# Substitutions in a minibinder against a TIGR00725 family protein

The target was a TIGR00725 family protein from Aquificota, possibly a single domain of the full protein.

Target sequence: MRKCVAVIGSSQANEEEYEVAYQVGRHLAKKDVVVVCGGRGGVMEAVCKGAKEEGGITVGILTTYTGEEANPYVDIKINTGMSWNRNPIVVASGEFVVAIGGHWGTLSEIAYALILGKKVIGYKTHPIEGVKQVHSLQALLAEIDLSLEKM

Starting minibinder, 89 residues: MSEEEEEELLELLEFAIEEIDKQFGLDDKQKEVLKRLAKVLVKENPGGDPIFVFQHVSPVLILVQKQAKKDPGFLDYIQDMIDEDEEEN

Folding the sequences together gives this model.
Amino acid sequence: MRKCVAVIGSSQANEEEYEVAYQVGRHLAKKDVVVVCGGRGGVMEAVCKGAKEEGGITVGILTTYTGEEANPYVDIKINTGMSWNRNPIVVASGEFVVAIGGHWGTLSEIAYALILGKKVIGYKTHPIEGVKQVHSLQALLAEIDLSLEKM
Amino acid sequence: MSEEEEEELLELLEFAIEEIDKQFGLDDKQKEVLKRLAKVLVKENPGGDPIFVFQHVSPVLILVQKQAKKDPGFLDYIQDMIDEDEEEN
């Protein structure tokens, strides 16, 4: 069975957040890991783009019944029609969670991830106990690799 | 969601905050920030079903108050985010 990692973060990513998410996507795809995300813009788009460039599989858990908000790099659209209530599905579908930046939506996804006992690796995200904060792309990729090995 | 449904949802969330206070204990600042946070989170989902919005907001309120007890600066962090959103609107 192919492993999934959930990636959450800023829907309007700055340049750094976009680049970091893009590189995470490439990295996960090289490891044959499916990217699961909310399927929208910003970090979600960047990680899907990076994964697709390395031939990976991307899953978008979308807020509408039509999936019209999906970024162009989503392979598989899951059209929930649940609005923000789809957020638990995103984090539940990953073996662990990578959070890059983010605002209220990311805060809610972290809340659900911690309730579900999921490991959360954070890069410039909300300063919450229970989130493993890392401070460079190199550290982020290393922590991802450690988490994949424990699987 | 209508304006009437939104007002009823906010009243329900204020009741939920009182229940959080009973279970976990909240000081006045924590309670005020949670009330403000609930309003912001409801506005972030204006077209949502009130029951779904209530279910979505409650875990965030619980997380925030738990984190604020461990790290008092976290409440200021949340308040700053709320203040920024209100200034943009």

The site on the target comprised helical residues W84, N85 and a stretch from W104 to I115, bordered by loops that included M82, H103 and H126 to E129. The binder faced it with helices 2, 3 and 4. All structures and binding effects here were computed, not measured. Each mutant was made from, and compared with, the best design up to that point, called the parent.

## Q67P

The calculation strongly disfavored Q67P. In binder helix 3, Q67 had hydrogen-bonded to the target backbone at P127 and E129 and rested against I128 and E129. Proline made no lasting contact, and the binder shifted, gaining contacts around target S83 while losing others. Proline cannot donate a hydrogen bond and tends to distort helices, and both properties probably mattered.

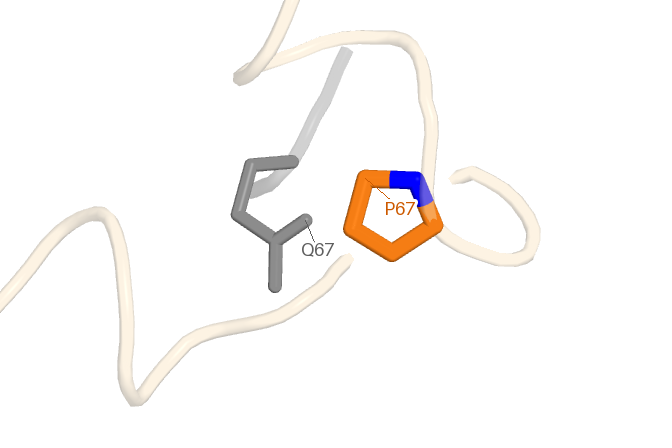
Q67P, with the old binder laid onto the new pose; close-ups show the old side chain in gray, the new in orange and target residues in blue, though none was near enough to draw here. Dashes in these pictures mark polar contacts in a single prediction; the discussion ignores those that don't recur across predictions.

## Y77H

Y77H was predicted to impair binding. In helix 4, tyrosine had hydrogen-bonded to target H126 and lain against both H126 and P127. Histidine kept a hydrogen bond and the P127 contact but lost the packing with H126, suggesting that the smaller ring covered this loop less well. Elsewhere, binder I78 gained contact with target W104, and binder H56 lost its bond to target S108.

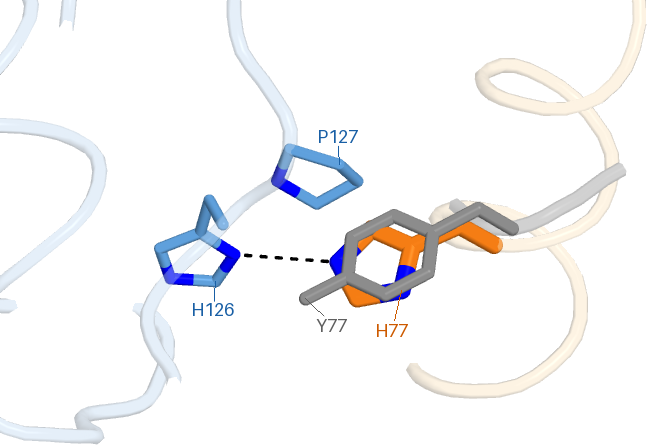
Y77H beside target H126 and P127.

## F52D and V60L

Together, F52D and V60L were disfavored by the calculation. Both lay in helix 3. F52 had leaned on target N85 and bonded to it through the backbone, whereas aspartate offered a hydrogen bond without the packing. V60 had touched target L107 and S108, but leucine kept only S108. Reduced packing at either position could have been responsible.

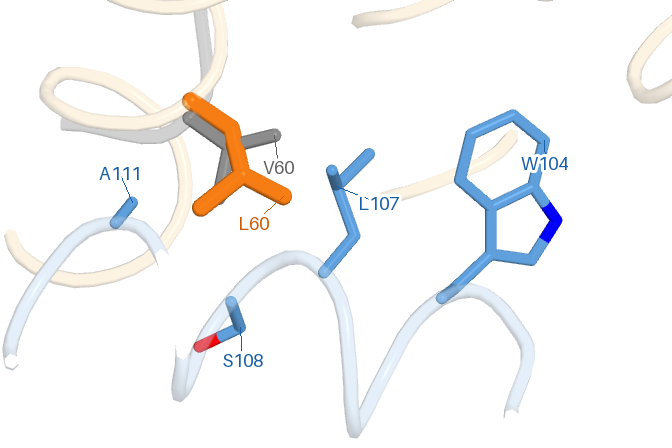
V60L with target W104, L107, S108 and A111.

## M81Y

A large loss of binding was predicted for M81Y. The helix 4 methionine had nestled against target H103, W104 and H126. Tyrosine retained those neighbors and added a hydrogen bond to the backbone of G102, so the contacts did not explain the result. A rigid ring may have fitted among these aromatic residues less comfortably than a flexible chain.

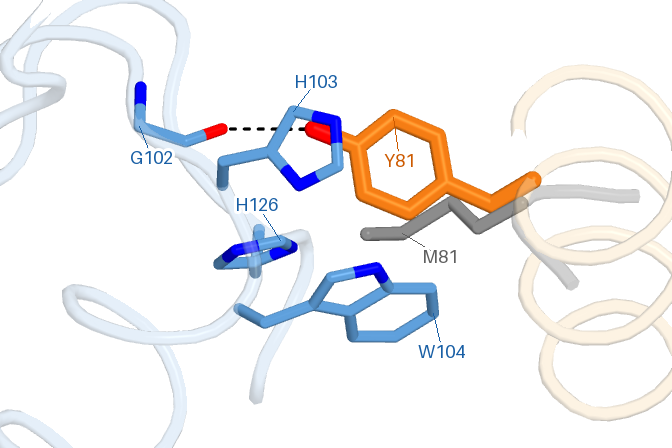
M81Y among target G102, H103, W104 and H126.

## H56N and D85Q

The pair H56N and D85Q was predicted to improve binding, and this mutant became the parent. In helix 3, H56 had contacted target W84 and N87 and hydrogen-bonded to S108. Asparagine instead lay against target N85 and bonded to it, a natural pairing of amides. In helix 4, glutamine preserved the aspartate's hydrogen bond to target W104 while removing a charge beside the ring. Binder P59 also gained contact with target I115. Neither substitution was tested alone, so the credit could not be divided.

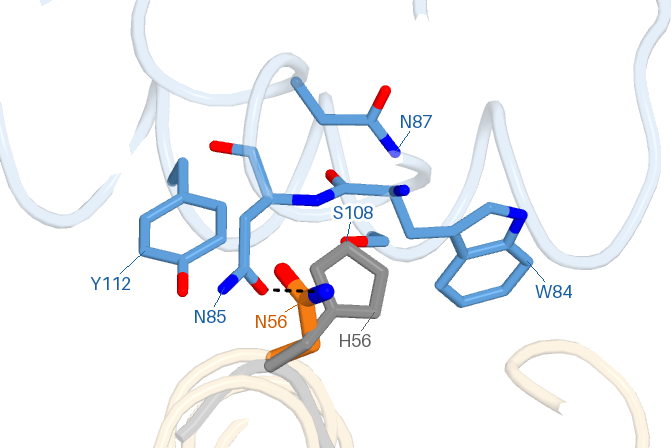
H56N with target W84, N85, N87, S108 and Y112.

## L37G and F74Y

L37G with F74Y was heavily disfavored by the calculation. L37, in helix 2, had covered part of target W104, and glycine gave up that contact. In helix 4, tyrosine met target P127 and I128 as phenylalanine had, while binder Q67 lost its bond to the P127 backbone. Glycine's missing side chain and poor helix propensity offered a plausible explanation, though the added hydroxyl could also have contributed.

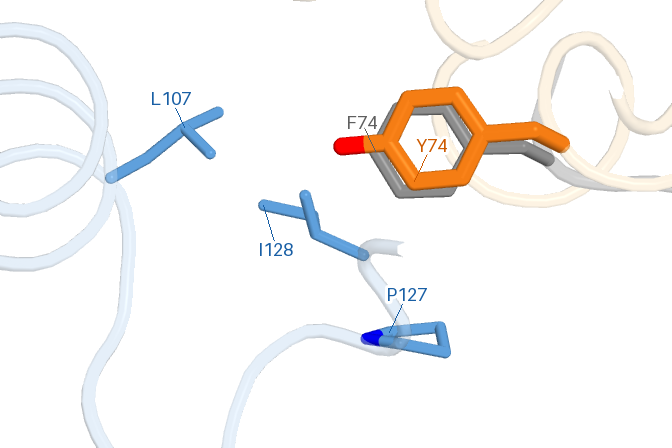
F74Y near target L107, P127 and I128.

## L63E and I82T

Predicted binding was impaired by L63E and I82T. L63, in helix 3, had sat against target A111 and I128; glutamate kept A111 but traded I128 for I115. In helix 4, threonine still touched target W104, as isoleucine had. Several neighboring contacts rearranged, and binder Q67 lost its bond to target P127. Both substitutions put polar groups against nonpolar surface, where shedding water was probably costly.

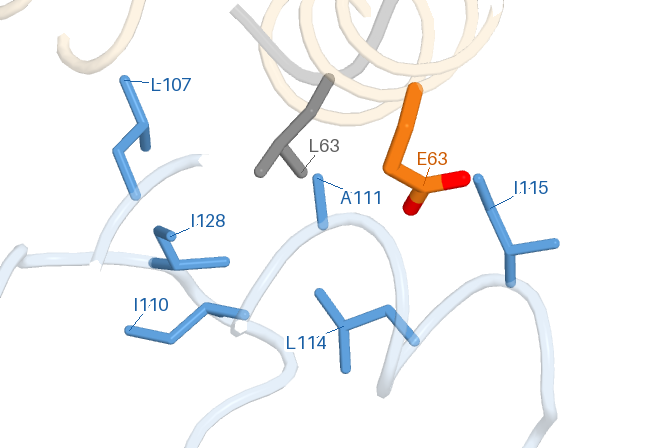
L63E facing target A111, I115, I128 and their neighbors.

## L41H and I78L

The calculation weighed heavily against L41H with I78L. In the parent, L41 of helix 2 spanned target W84 and W104, but the more polar histidine reached only W104. I78 of helix 4 had grazed target W104 and L107, and leucine brushed L107 alone. Poorer coverage of the tryptophans may have outweighed the contacts gained with target M82 and S108.

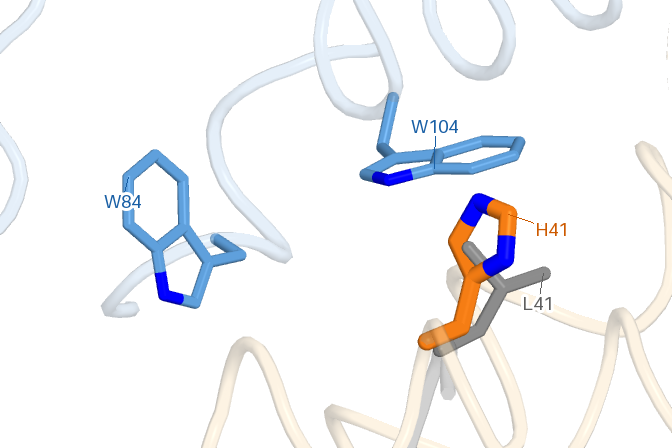
L41H alongside target W84 and W104.

## G47D

G47D left predicted binding essentially unchanged, and the parent was kept. Neither glycine nor aspartate in this binder loop had sustained contact with the target, which probably explained why the added charge mattered so little.

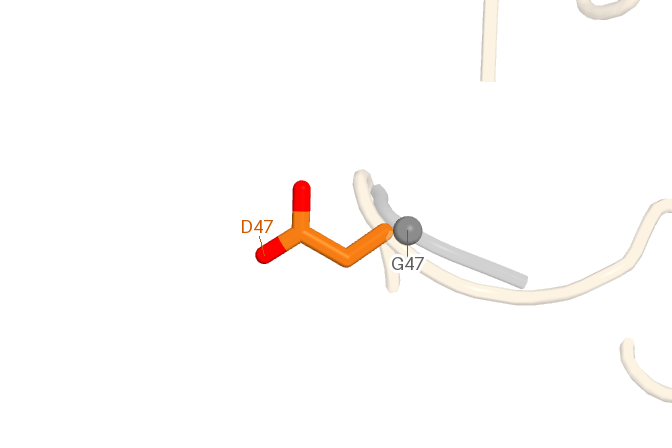
G47D, with no target residue close enough to be drawn.

## P59L

The calculation was indifferent to P59L, so it was not carried forward. The helix 3 proline had contacted target Y112 and I115, and leucine added A111. Meanwhile, binder Q55 lost its backbone hydrogen bond to Y112. The extra nonpolar contact and the missing bond may have offset each other.

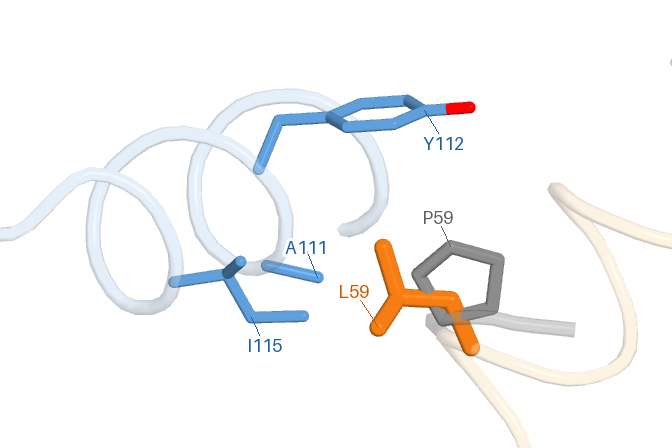
P59L against target A111, Y112 and I115.

## V64K and Y77F

V64K with Y77F was strongly disfavored, and the complex could not be modelled with confidence. V64 of helix 3 had lightly touched target L107, so lysine brought a long, charged chain to a nonpolar spot. Phenylalanine lacked the hydroxyl with which Y77 could bond to target H126. Either change might have been damaging, but the new contacts were too uncertain to interpret.

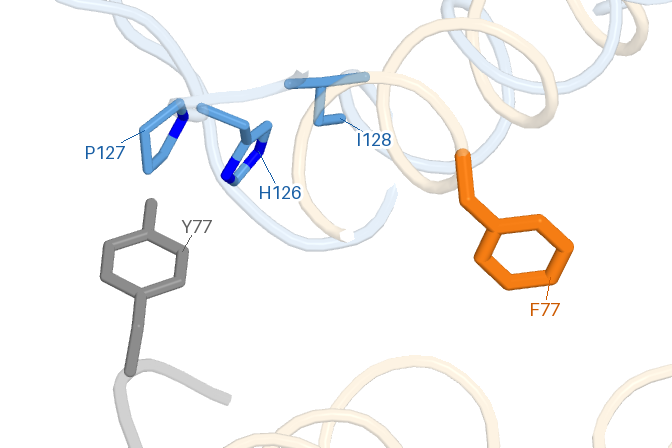
Y77F near target H126, P127 and I128, with the mutant laid onto the parent's pose.

## N45Q

N45Q was favored by the calculation and joined H56N and D85Q in the new parent. This binder loop residue lay against target W84 both before and after. Binder F52 gained contact with target M82, while the Q55 backbone bond to target Y112 and the P59 contact with target I115 disappeared. Glutamine's extra methylene may have let the amide settle better against the tryptophan, although the contacts alone gave no clear reason.

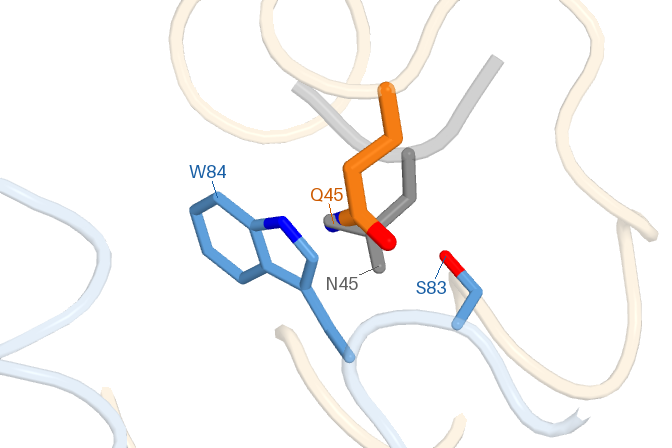
N45Q next to target S83 and W84.

## V60M

V60M made little difference to predicted binding and was not adopted. Methionine kept valine's contacts with target L107 and S108 and extended to W84 and W104, while binder F52 regained a backbone bond to target N85. The position apparently had room for a longer, flexible chain, but the additional contacts brought no clear benefit.

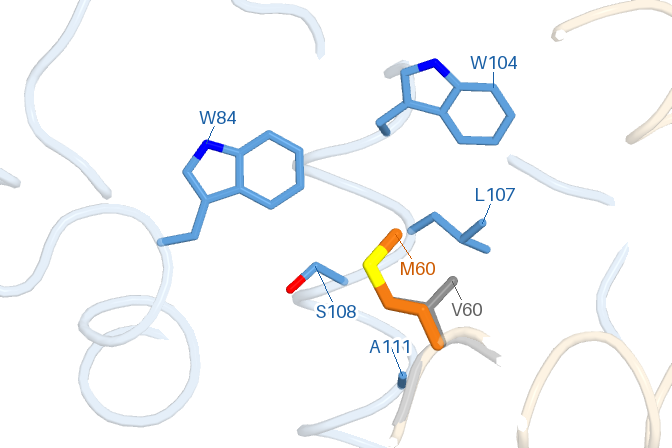
V60M amid target W84, W104, L107, S108 and A111.

## L41Y and Q85L

L41Y combined with Q85L was predicted to impair binding. Tyrosine kept leucine's contacts with target W84 and W104 and added a hydrogen bond to the W104 backbone. At binder position 85, however, leucine could not reproduce glutamine's bond to W104 and only skimmed that residue. Binder N56, Q67 and I78 also lost interactions. The missing bond or crowding by tyrosine could each have contributed.

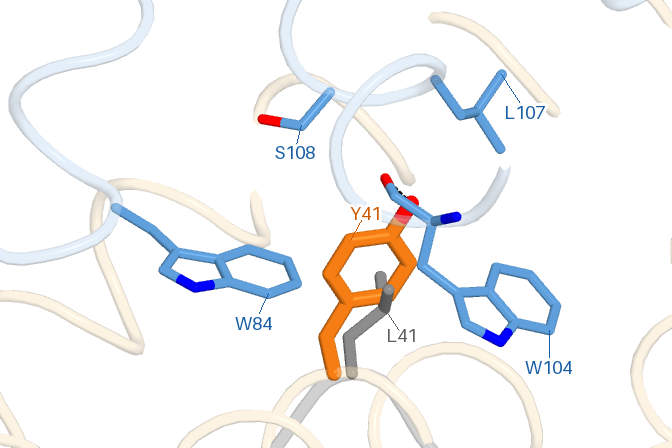
L41Y with target W84, W104, L107 and S108.

## D83E

D83E was neutral in the calculation, and the parent stood. This helix 4 position did not engage the target with either side chain. Lengthening it while keeping the charge presumably changed little that the target encountered.

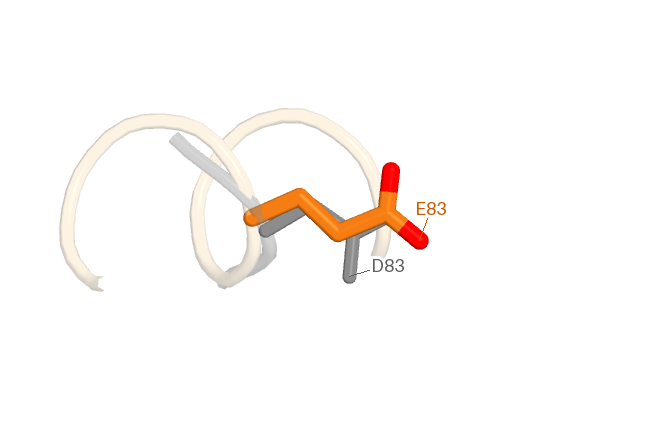
D83E, which had no target residue near enough to show.

## V40I and L63F

The calculation disfavored V40I with L63F. In helix 2, isoleucine touched target W104 just as valine had. Phenylalanine kept leucine's contacts with target A111 and I128 and added L114. Along helix 3, however, V60 lost target L107, Q67 lost its bond to target P127, and K70 lost its salt bridge to target E129. The bulky ring may have nudged the helix out of position.

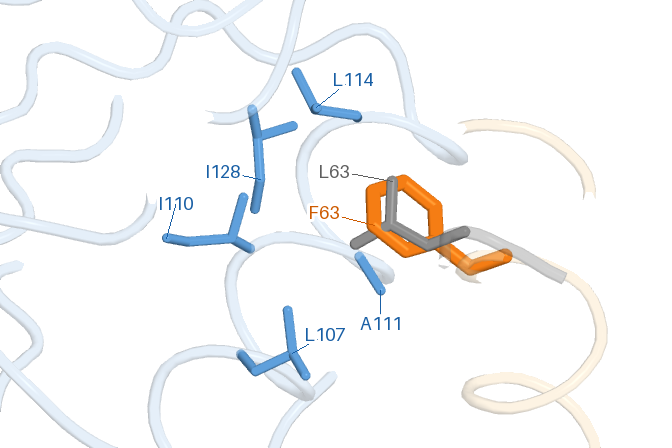
L63F, from the mutant with V40I, near target A111, L114 and I128.

## V53A and L63F

Paired with V53A, L63F was again predicted to impair binding. Position 53 in helix 3 stayed clear of the target as either valine or alanine. Phenylalanine once more reached target L114, and the same interactions of binder V60, Q67 and K70 were lost. This repetition pointed to L63F as the likely cause, though it was never tested alone.

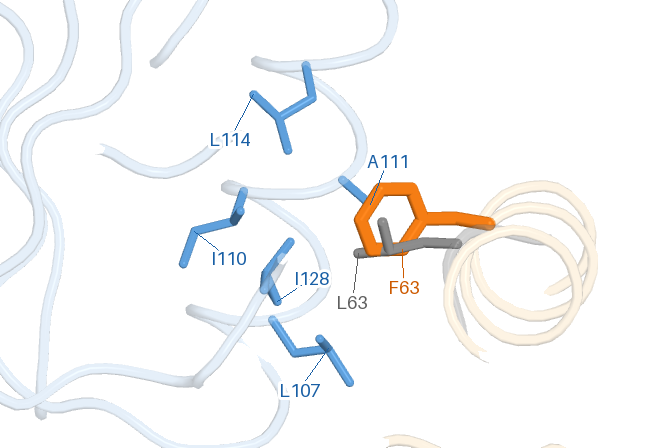
L63F, from the mutant with V53A, near target A111, L114 and I128.

## V60A and I78N

V60A and I78N were sharply disfavored, with no reliable bound arrangement emerging. In the parent, V60 contacted target L107 and S108, and I78 lay against target W104. Alanine shortened one nonpolar side chain and asparagine made the other polar. Together they may have weakened the hydrophobic center of the interface or the binder's own fold.

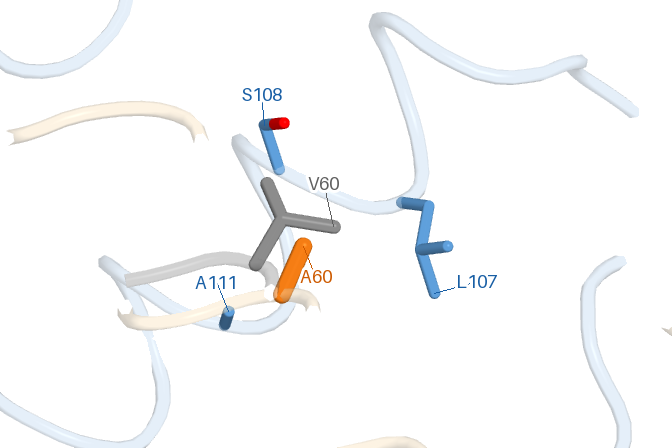
V60A opposite target L107, S108 and A111.

## F52N and L63Y

F52N with L63Y was predicted to impair binding severely. Asparagine stayed against target N85 and formed hydrogen bonds to it, but gave up phenylalanine's contact with M82. Tyrosine added target L114 to leucine's A111 and I128. Binder Q67 lost its bonds to the target backbone at both P127 and E129, and the K70 salt bridge vanished. As with L63F, a ring at position 63 seemed to disturb the hold on that loop, although F52N may have shared the blame.

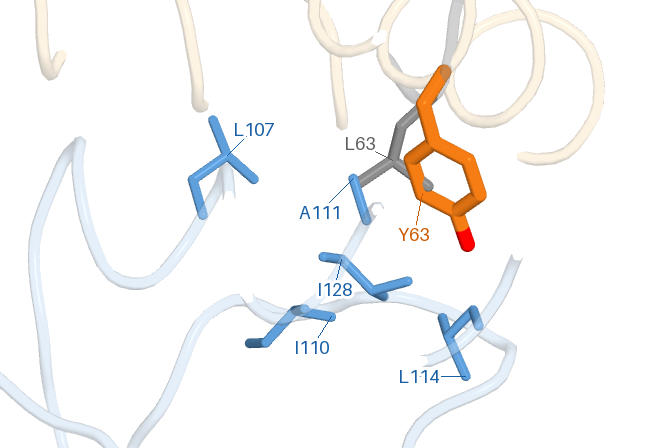
L63Y near target L107, I110, A111, L114 and I128.

## The final design

The best design carried N45Q, H56N and D85Q. The calculation favored it by a large margin over the start, and its interface was modelled with confidence.

Final sequence: MSEEEEEELLELLEFAIEEIDKQFGLDDKQKEVLKRLAKVLVKEQPGGDPIFVFQNVSPVLILVQKQAKKDPGFLDYIQDMIDEQEEEN

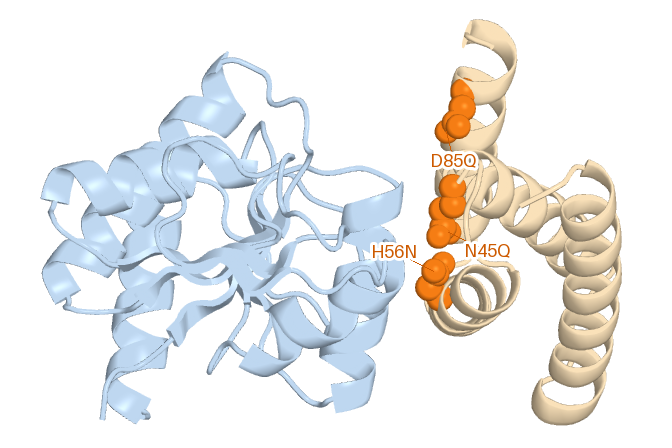
The final complex, with the target in pale blue, the binder in pale orange and side chains that differ from the start as orange spheres.

## What the predictions favored against this target

The predictions favored largely aliphatic cover for the target's tryptophans. Binder L37, V40, L41, I78, M81 and I82 surrounded W104, with L41 and E44 also reaching W84. The best design had neutral amides at the edges: binder Q45 against target W84, binder N56 bonded to target N85, and binder Q85 bonded to target W104. Only Q45 was shown to help on its own.

Along helix 3, the preferred residues were phenylalanine at 52 for target M82 and N85, valine or methionine at 60 for L107 and S108, and leucine at 63 for A111 and I128. Proline and leucine served about equally at 59, against target Y112.

The target's H126 to E129 loop was best met by binder Q67 bonding to its backbone, K70 pairing with E129, F74 covering P127 and I128, and Y77 both bonding to and lying against H126. Every mutant that lost the bond from Q67 to P127 was disfavored.

The calculation argued against proline at binder position 67, histidine at 77 and tyrosine at 81. Less directly, because the substitutions came in pairs, it argued against rings or a negative charge at 63 and against making the nonpolar contact residues smaller or more polar. Extra contacts alone were no guarantee of better predicted binding, and the substitutions at 47 and 83, which did not touch the target, made no appreciable difference.